# Editing a minibinder against Streptomyces RidA

The target, the enamine deaminase RidA (YjgF/YER057c/UK114 family) from Streptomyces: MSSSDSGVRRISSGGPYEDVIGYSRAVALPNGLVLVSGCTAADAGGPYDQTVKAFEAAFKALAEAGMGPEHVVRTRMYLTHARDVDEVGRAHKTLFDAVRPASSMIIVNGFVDPGMVVEVEVEAFKEVEG

The starting design, an 81-residue minibinder: GSEGRRFRAIIKLEEVYEQYNWKGELFYVFYFRVYVYEYTADGDVKEYILSVYYASPDPNALREAVKLAVKQARKFIADLQ

Backbone model:
């Protein structure tokens, strides 16, 4: 974990693609904003479970920054099939009904691994210094 | 509160389509719609619709794909109770 420029902290998940593509699992800014890279969930079966498990991976990254789901202010959900909108929406409601982040749901052409039909991104904010 | 609730699931294979992974390797994606019907004590029927996707390099992986769809249906029903 390194803070090489102005207090920016980069969080790694140890995933194989971080070194190949040159990215971090999450980036925490000194102002209290955390940006989490897109998460997917292999082998989760359907879009509901893929959504839940993908957000759980994002929450794991937030926990390393001292944050939880209650600090999420923005979600983005990318889907490969419009038919899955209702299932993904139900998963989002289950996870975030108490938090109500700004949210987008967008249909895309596909993801890098077969069978993945949902990818999610989060942004979280926690005031620095209580 | 789940006493008297009965469920029926119908699993329908809707499509098998091809998809390549990032290495250019071919996979077959089995797409199911799973219809879950809940028969409530009030005499009403509620319908839930789920999608299940199973990807395999084996074009003959239908049996394994069906096992996943059944597992997902059972999980969904269990989560309702």
């Amino acid at each position: 974990m390194s803070s090489s420029d102005s207090g920016v902290r980069r969080i790694s998940s140890g995933g194989p693609y971080e070194d190949v593509i040159g990215y971090s699992r999450a980036v925490a800014l000194p102002n209290g904003l955390v940006l989490v890279s897109g998460c997917t969930a292999a082998d989760a079966g359907g879009p509901y479970d893929q959504t839940v498990k993908a957000f759980e991976a994002a929450f794991k990254a937030l926990a390393e920054a001292g944050m939880g789901p209650e600090h999420v202010v923005r979600t983005r959900m990318y889907l490969t099939h419009a038919r899955d909108v209702d299932e993904v929406g139900r998963a989002h409601k289950t996870l975030f009904d108490a938090v109500r982040p700004a949210s987008s749901m967008i249909i895309v052409n596909g993801f890098v691994d077969p069978g993945m039909v949902v990818e999610v991104e989060v942004e979280a904010f926690k005031e620095v210094e209580g | 509160g789940s006493e008297g609730r009965r469920f029926r699931a119908i699993i329908k294979l809707e499509e098998v389509y091809e998809q390549y992974n990032w290495k250019g390797e071919l996979f077959y994606v089995f797409y199911f719609r799973v219809y879950v019907y809940e028969y409530t004590a009030d005499g009403d029927v509620k319908e839930y619709i789920l999608s299940v996707y199973y990807a395999s390099p084996d074009p003959n992986a239908l049996r394994e794909a069906v096992k996943l769809a059944v597992k997902q249906a059972r999980k969904f029903i269990a989560d309702l109770q």

The site on the target comprised a stretch from Asp43 to Asp49, a largely charged patch of His81, Arg83, Asp84, Glu87 and Arg90, and a loop around Val112 and Pro114. The binder faced it with three strands, a loop and a helix. All structures and outcomes here were computed, and none was confirmed by experiment.

Each step was compared with the baseline, the best design up to that point. A swap was carried forward only if its step ranked better.

## Step 1: glutamine 72 to asparagine

Gln72, on the binder's helix, hydrogen bonded to the target's Asp49. Shortening it to asparagine left the ranking about the same. Asn72 bonded to the backbone of target Gly46 instead, apparently an even trade.

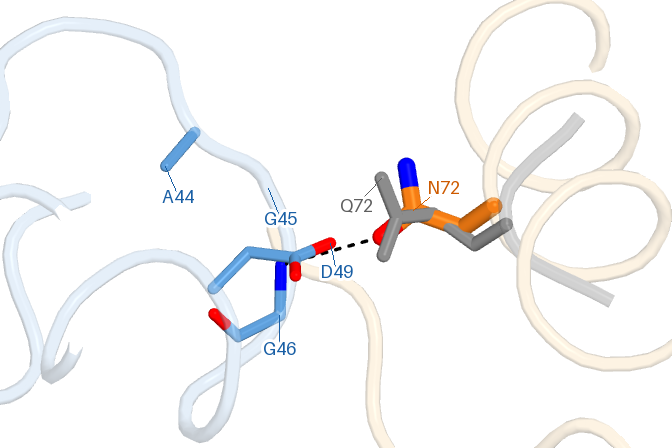
Glutamine 72 to asparagine near target Gly45, Gly46 and Asp49, with the old side chain gray, the new one orange and target residues blue. Dashes in these pictures mark polar contacts in a single prediction; the text counts only contacts that most of the models share.

## Step 2: leucine 50 to arginine

Leu50, in the binder's third strand, rested against target Glu87. The swap was predicted to improve binding, and Arg50 entered the baseline.

The arginine lay against target Tyr48, despite the nearby positive charge of target Arg90. Binder Glu15 gained a salt bridge to Arg83, binder Tyr17 settled against His81, and the backbone of binder Ile49 bonded to Arg90. Binder Gln19, Trp22 and Tyr31 lost contacts, so the benefit may have reflected a wider adjustment of the interface.

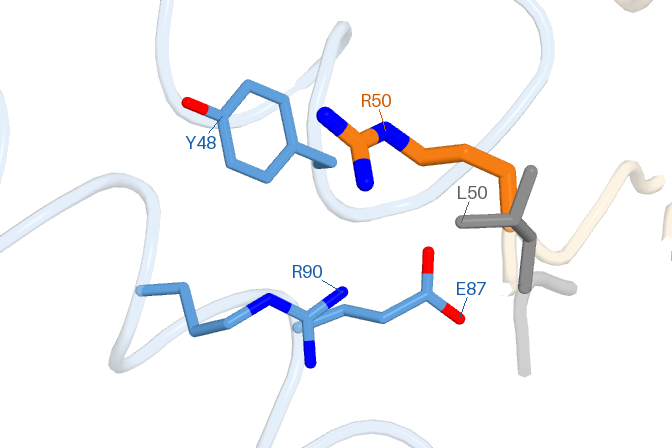
Leucine 50 to arginine, with target Tyr48, Glu87 and Arg90.

## Step 3: arginine 50 to phenylalanine

The binder's new Arg50 leaned on target Tyr48, close to Arg90. Phenylalanine made a poorer predicted binder. Its ring only grazed target Glu87, and the backbone bond from binder Ile49 to Arg90 disappeared. Reaching Tyr48 seemed to matter more than avoiding a like charge.

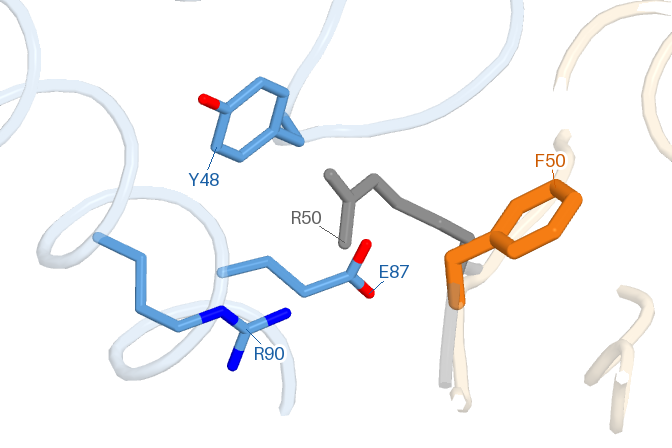
Arginine 50 to phenylalanine beside target Tyr48, Glu87 and Arg90.

## Step 4: glutamine 72 to asparagine

In this baseline, binder Gln72 merely brushed target Ala44, Gly45 and Asp49. Predicted binding was essentially unchanged by the swap. Asn72 made similarly faint contacts, extending to Gly46, and neither amide had a firm hold.

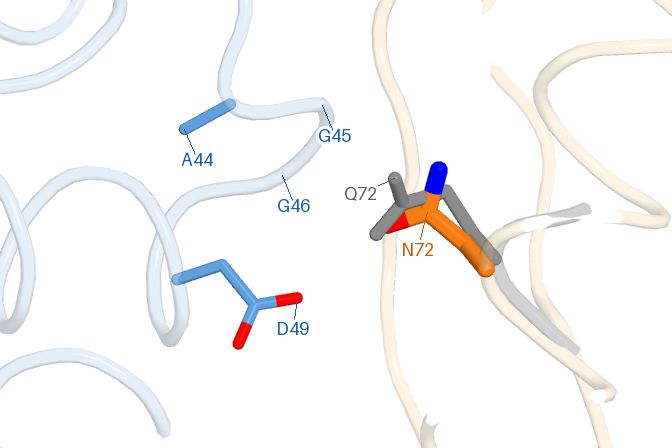
Glutamine 72 to asparagine, with target Ala44, Gly45, Gly46 and Asp49.

## Step 5: serine 51 to valine and tyrosine 53 to asparagine

Both positions lay in the binder's third strand. Ser51 touched target Pro47 and hydrogen bonded to Glu87. Tyr53 paired its backbone with target Gly45, nestled among Pro47, His81, Asp84 and Val117, and hydrogen bonded to Arg83 and Asp84.

The double swap ranked far worse, and the binder could not be placed reliably. Losing a large ring and both hydroxyls probably stripped the center of the interface, though the damage could not be divided between the swaps.

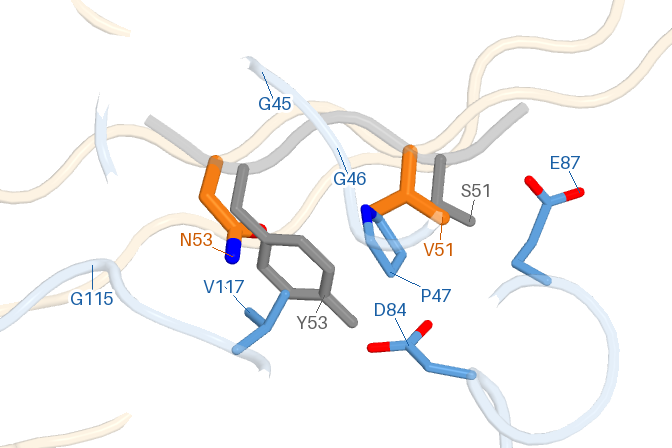
Serine 51 to valine and tyrosine 53 to asparagine, with target Pro47, Asp84, Glu87 and Val117.

## Step 6: tryptophan 22 to tyrosine

Trp22, in a binder loop, lay against target Val112 and shared a backbone hydrogen bond with it. Tyrosine ranked about level with the baseline. It preserved both interactions, suggesting that the smaller ring was sufficient.

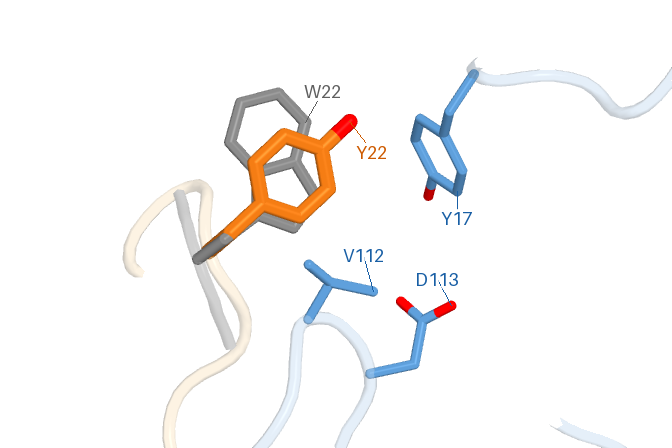
Tryptophan 22 to tyrosine near target Tyr17, Val112 and Asp113.

## Step 7: tyrosine 53 to phenylalanine

This swap removed only the hydroxyl of binder Tyr53, the residue bonded to target Arg83 and Asp84. It was expected to reduce affinity sharply. No trustworthy arrangement of the complex emerged, which pointed to the hydroxyl as an anchor in this charged patch.

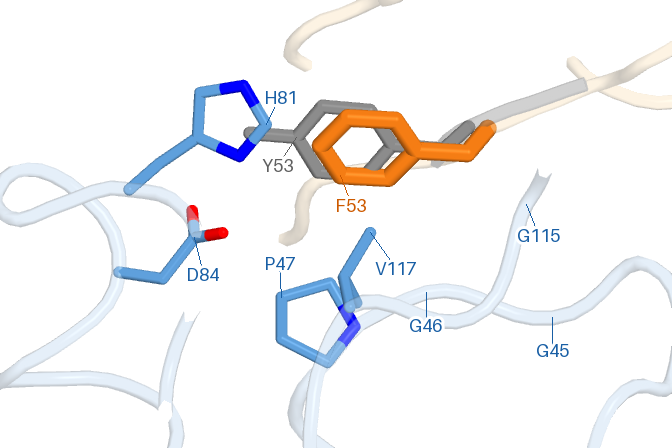
Tyrosine 53 to phenylalanine among target Pro47, His81, Asp84 and Val117.

## Step 8: serine 51 to tyrosine and valine 52 to histidine

Binder Ser51 sat against target Pro47 and bonded to Glu87, while its neighbor Val52 lightly touched Gly45 and Gly46. Together the swaps gave a far poorer predicted binder, whose position on the target was uncertain. Larger side chains may have crowded the strand away from the surface, but either swap could have been responsible.

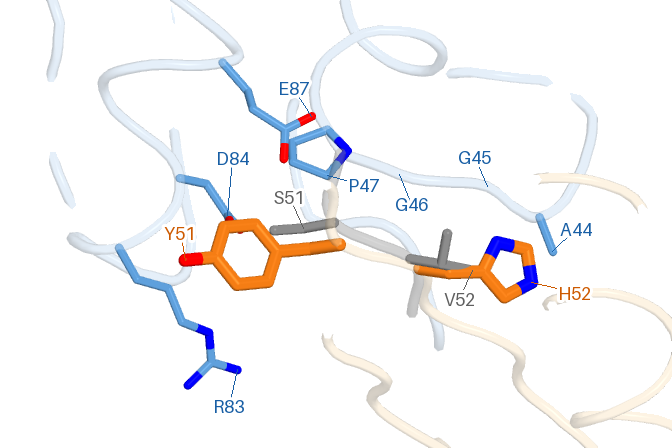
Serine 51 to tyrosine and valine 52 to histidine, with target Gly45, Gly46, Pro47 and Glu87.

## Step 9: isoleucine 49 to threonine and leucine 68 to phenylalanine

Binder Ile49, in the third strand, bonded through its backbone to target Arg90, and Leu68, on the helix, skimmed Gly45. The pair was predicted to boost binding, and both joined the baseline.

Thr49 kept the backbone bond, while Phe68 made fuller contact with Gly45. Glycine leaves its backbone exposed, which can suit a flat ring. Salt bridges also appeared from binder Arg33 to target Glu87 and from binder Arg50 to target Asp49. Neither swap was tested alone, so the credit belonged to the pair.

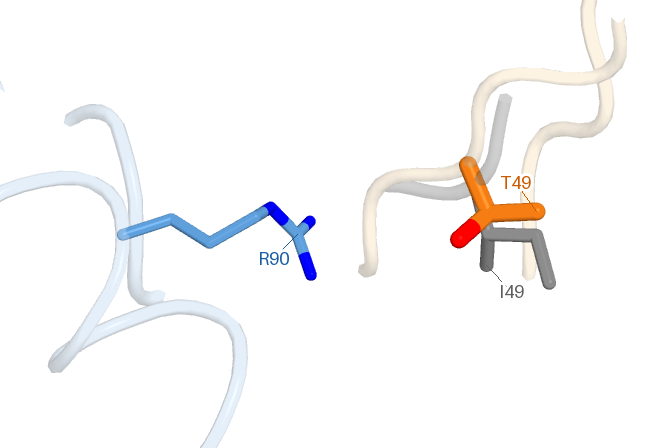
Isoleucine 49 to threonine beside target Arg90.

## Step 10: tyrosine 53 to phenylalanine

Binder Tyr53 still bonded to target Gly45, Arg83 and Asp84 in the updated baseline. Removing its hydroxyl ranked far worse here too. Phe53 remained against Pro47, His81 and Val117, but the hydrogen bonds were gone, including the backbone link. The ring alone was apparently not enough.

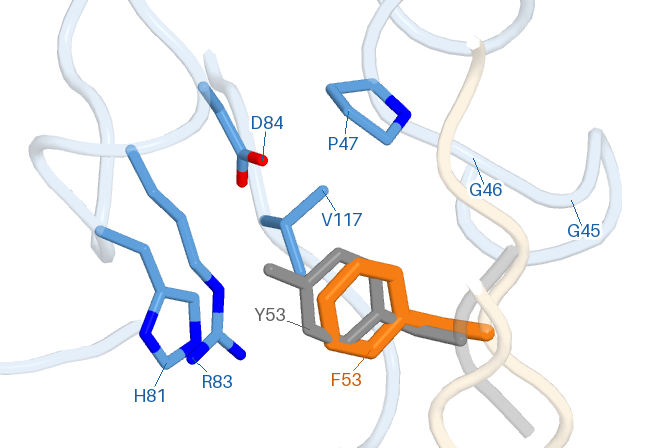
Tyrosine 53 to phenylalanine, with target Gly45, Pro47, His81, Arg83, Asp84 and Val117.

## Step 11: glutamate 15 to tyrosine

Glu15, in the binder's first strand, formed a salt bridge with target Arg83. The swap was predicted to impair binding. Tyr15 still hydrogen bonded to Arg83, and binder Trp22, Tyr31 and Arg50 picked up contacts, but these seemingly could not replace the charge pairing.

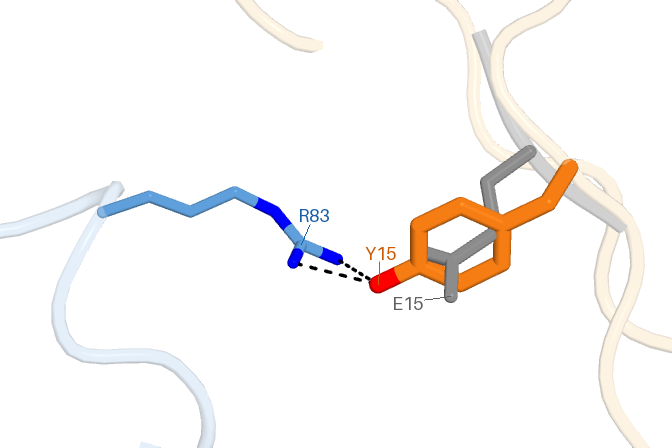
Glutamate 15 to tyrosine opposite target Arg83.

## Step 12: asparagine 21 to aspartate

Asn21, also in the binder's first strand, rested on target Pro114. Aspartate made no appreciable difference to the ranking. It kept the contact, probably because the two side chains have nearly the same shape.

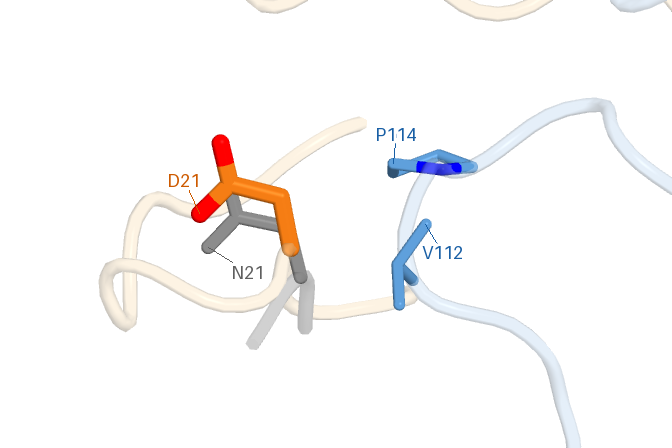
Asparagine 21 to aspartate near target Val112 and Pro114.

## Step 13: tyrosine 31 to isoleucine

Tyr31, in the binder's second strand, lay against target Arg83. With isoleucine, the design ranked worse. Ile31 scarcely reached the arginine, and binder Tyr53 lost its bond to it, although binder Glu14 gained a salt bridge there. The ring may have held Arg83 in position for Tyr53.

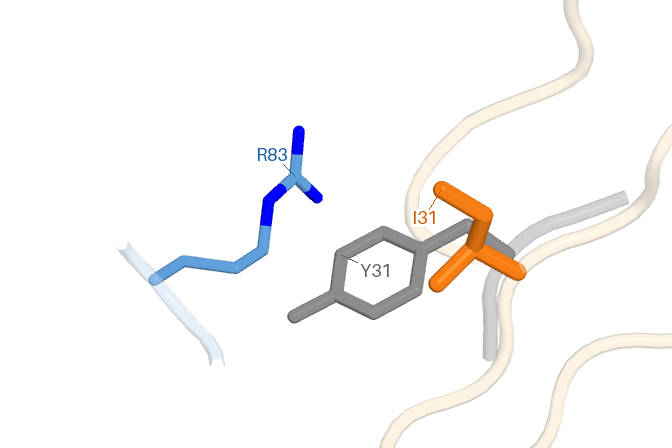
Tyrosine 31 to isoleucine beside target Arg83.

## Step 14: phenylalanine 27 to methionine

Phe27, in the binder's second strand, covered part of target Pro114. Expected affinity held roughly steady after the swap. Met27 touched the same proline, so a flexible nonpolar chain seemed to serve as well as a ring.

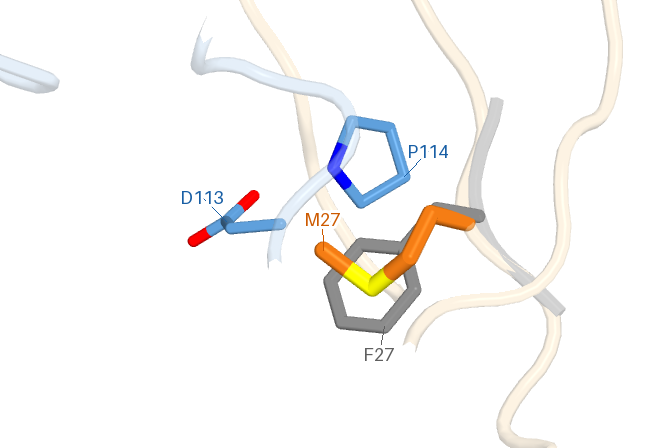
Phenylalanine 27 to methionine, with target Asp113 and Pro114.

## Step 15: glutamine 19 to valine and lysine 75 to tyrosine

Binder Gln19, in the first strand, touched target Pro114, and Lys75, on the helix, formed a salt bridge with target Asp49. The combination ranked about the same as the baseline. Val19 stayed against Pro114, whereas Tyr75 found no lasting partner. The salt bridge may have been dispensable, or the valine may have offset its loss.

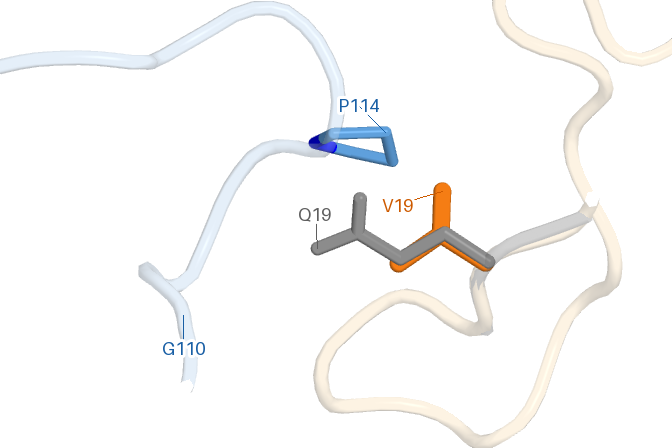
Glutamine 19 to valine near target Gly110 and Pro114.

## Step 16: arginine 50 to isoleucine

Binder Arg50 now both lay against target Tyr48 and paired with Asp49. Isoleucine was predicted to diminish binding greatly. Ile50 made only glancing contact with target Glu87, and binder Thr49 lost its backbone bond to Arg90. Like leucine and phenylalanine, it probably lacked the reach and charge that suited this spot.

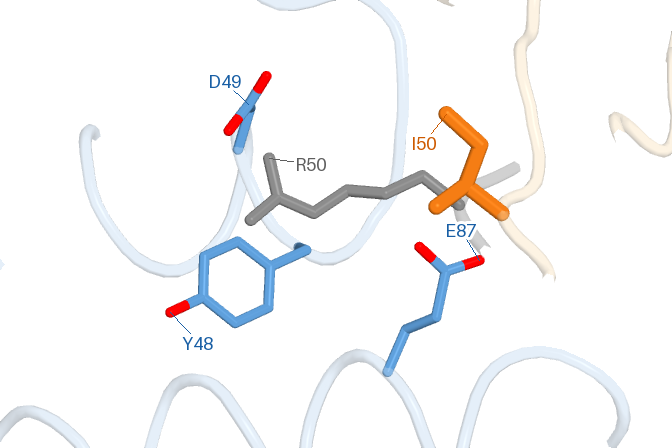
Arginine 50 to isoleucine, with target Tyr48, Asp49 and Glu87.

## Step 17: glutamine 72 to asparagine

Binder Gln72 rested against target Gly45 in this baseline. The swap was expected to enhance affinity, and Asn72 was carried forward.

The shorter amide hydrogen bonded to the Gly45 backbone, while binder Val52 closed in on Gly45 and binder Lys75 on Asp49. The same swap had been neutral before Thr49 and Phe68 arrived, so those changes may have positioned the helix to benefit from it.

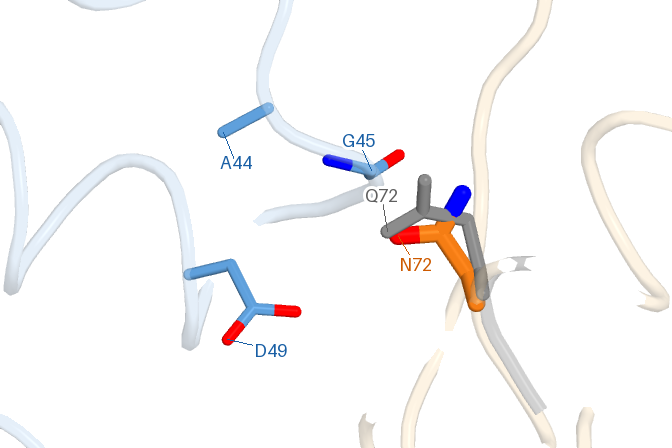
Glutamine 72 to asparagine beside target Ala44, Gly45 and Asp49.

## Step 18: arginine 50 to phenylalanine and tyrosine 53 to arginine

Binder Arg50 engaged target Tyr48 and Asp49, and binder Tyr53 occupied its niche by His81, Arg83 and Asp84. Changing both ranked far worse.

Phe50 hardly reached target Glu87 and Arg90. Arg53 kept the backbone bond to Gly45 and formed a salt bridge with Asp84, but it lost the ring's snug contacts and put a positive charge beside Arg83. Binder Tyr17, Ser51 and Lys75 also lost contacts. Since Phe50 had already ranked worse alone, the drop could not be assigned solely to Arg53.

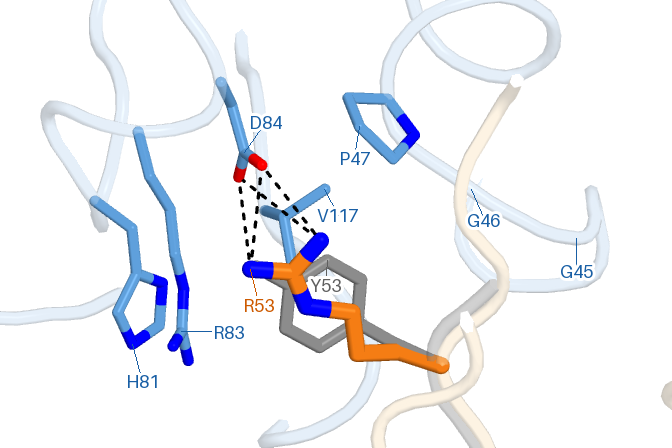
Tyrosine 53 to arginine among target Gly45, Pro47, His81, Arg83 and Asp84.

## Step 19: tyrosine 17 to aspartate

The binder's Tyr17, in its first strand, touched and hydrogen bonded to target His81. Aspartate left predicted binding about where it was. Asp17 had no persistent contact with the target, and the contacts did not explain why that loss went unpenalized.

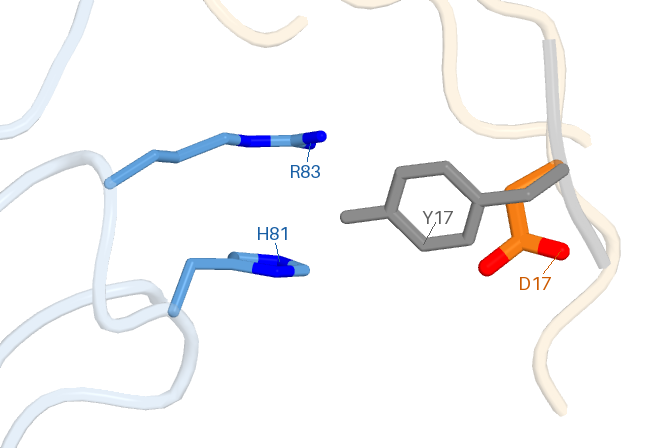
Tyrosine 17 to aspartate near target His81 and Arg83.

## What this target wants from a binder

The best design came from step 17: GSEGRRFRAIIKLEEVYEQYNWKGELFYVFYFRVYVYEYTADGDVKEYTRSVYYASPDPNALREAVKFAVKNARKFIADLQ

It carried Thr49, Arg50, Phe68 and Asn72 as its changes, ranked far better than the start, and had a confidently predicted interface.

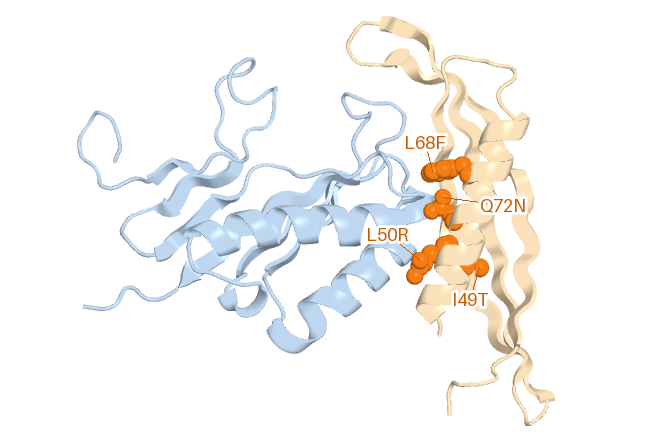
The final complex, with the target pale blue, the binder pale orange and side chains differing from the start as orange spheres.

The predictions favored an interface centered on the binder's third strand. Position 53 called for tyrosine, with its ring among target Pro47, His81 and Val117 and its hydroxyl available to Arg83 and Asp84. Position 50 did best with arginine, which reached target Tyr48 and Asp49. Small, polar Ser51 looked worth keeping, although it was only changed alongside other residues.

Around that center, the predictions favored an acid at binder position 15 and an aromatic ring at 31, both facing target Arg83. Near target Gly45 they favored the short amide of Asn72, once Thr49 and Phe68 were present. Binder positions 21, 22 and 27, facing target Val112 and Pro114, accepted substitutes that preserved their contacts, and position 17 tolerated losing its contacts altogether.

The changes to avoid, by these predictions, were removing the Tyr53 hydroxyl, putting a nonpolar residue at 50, enlarging 51 and 52 together, and giving up the charge or the ring that faced target Arg83.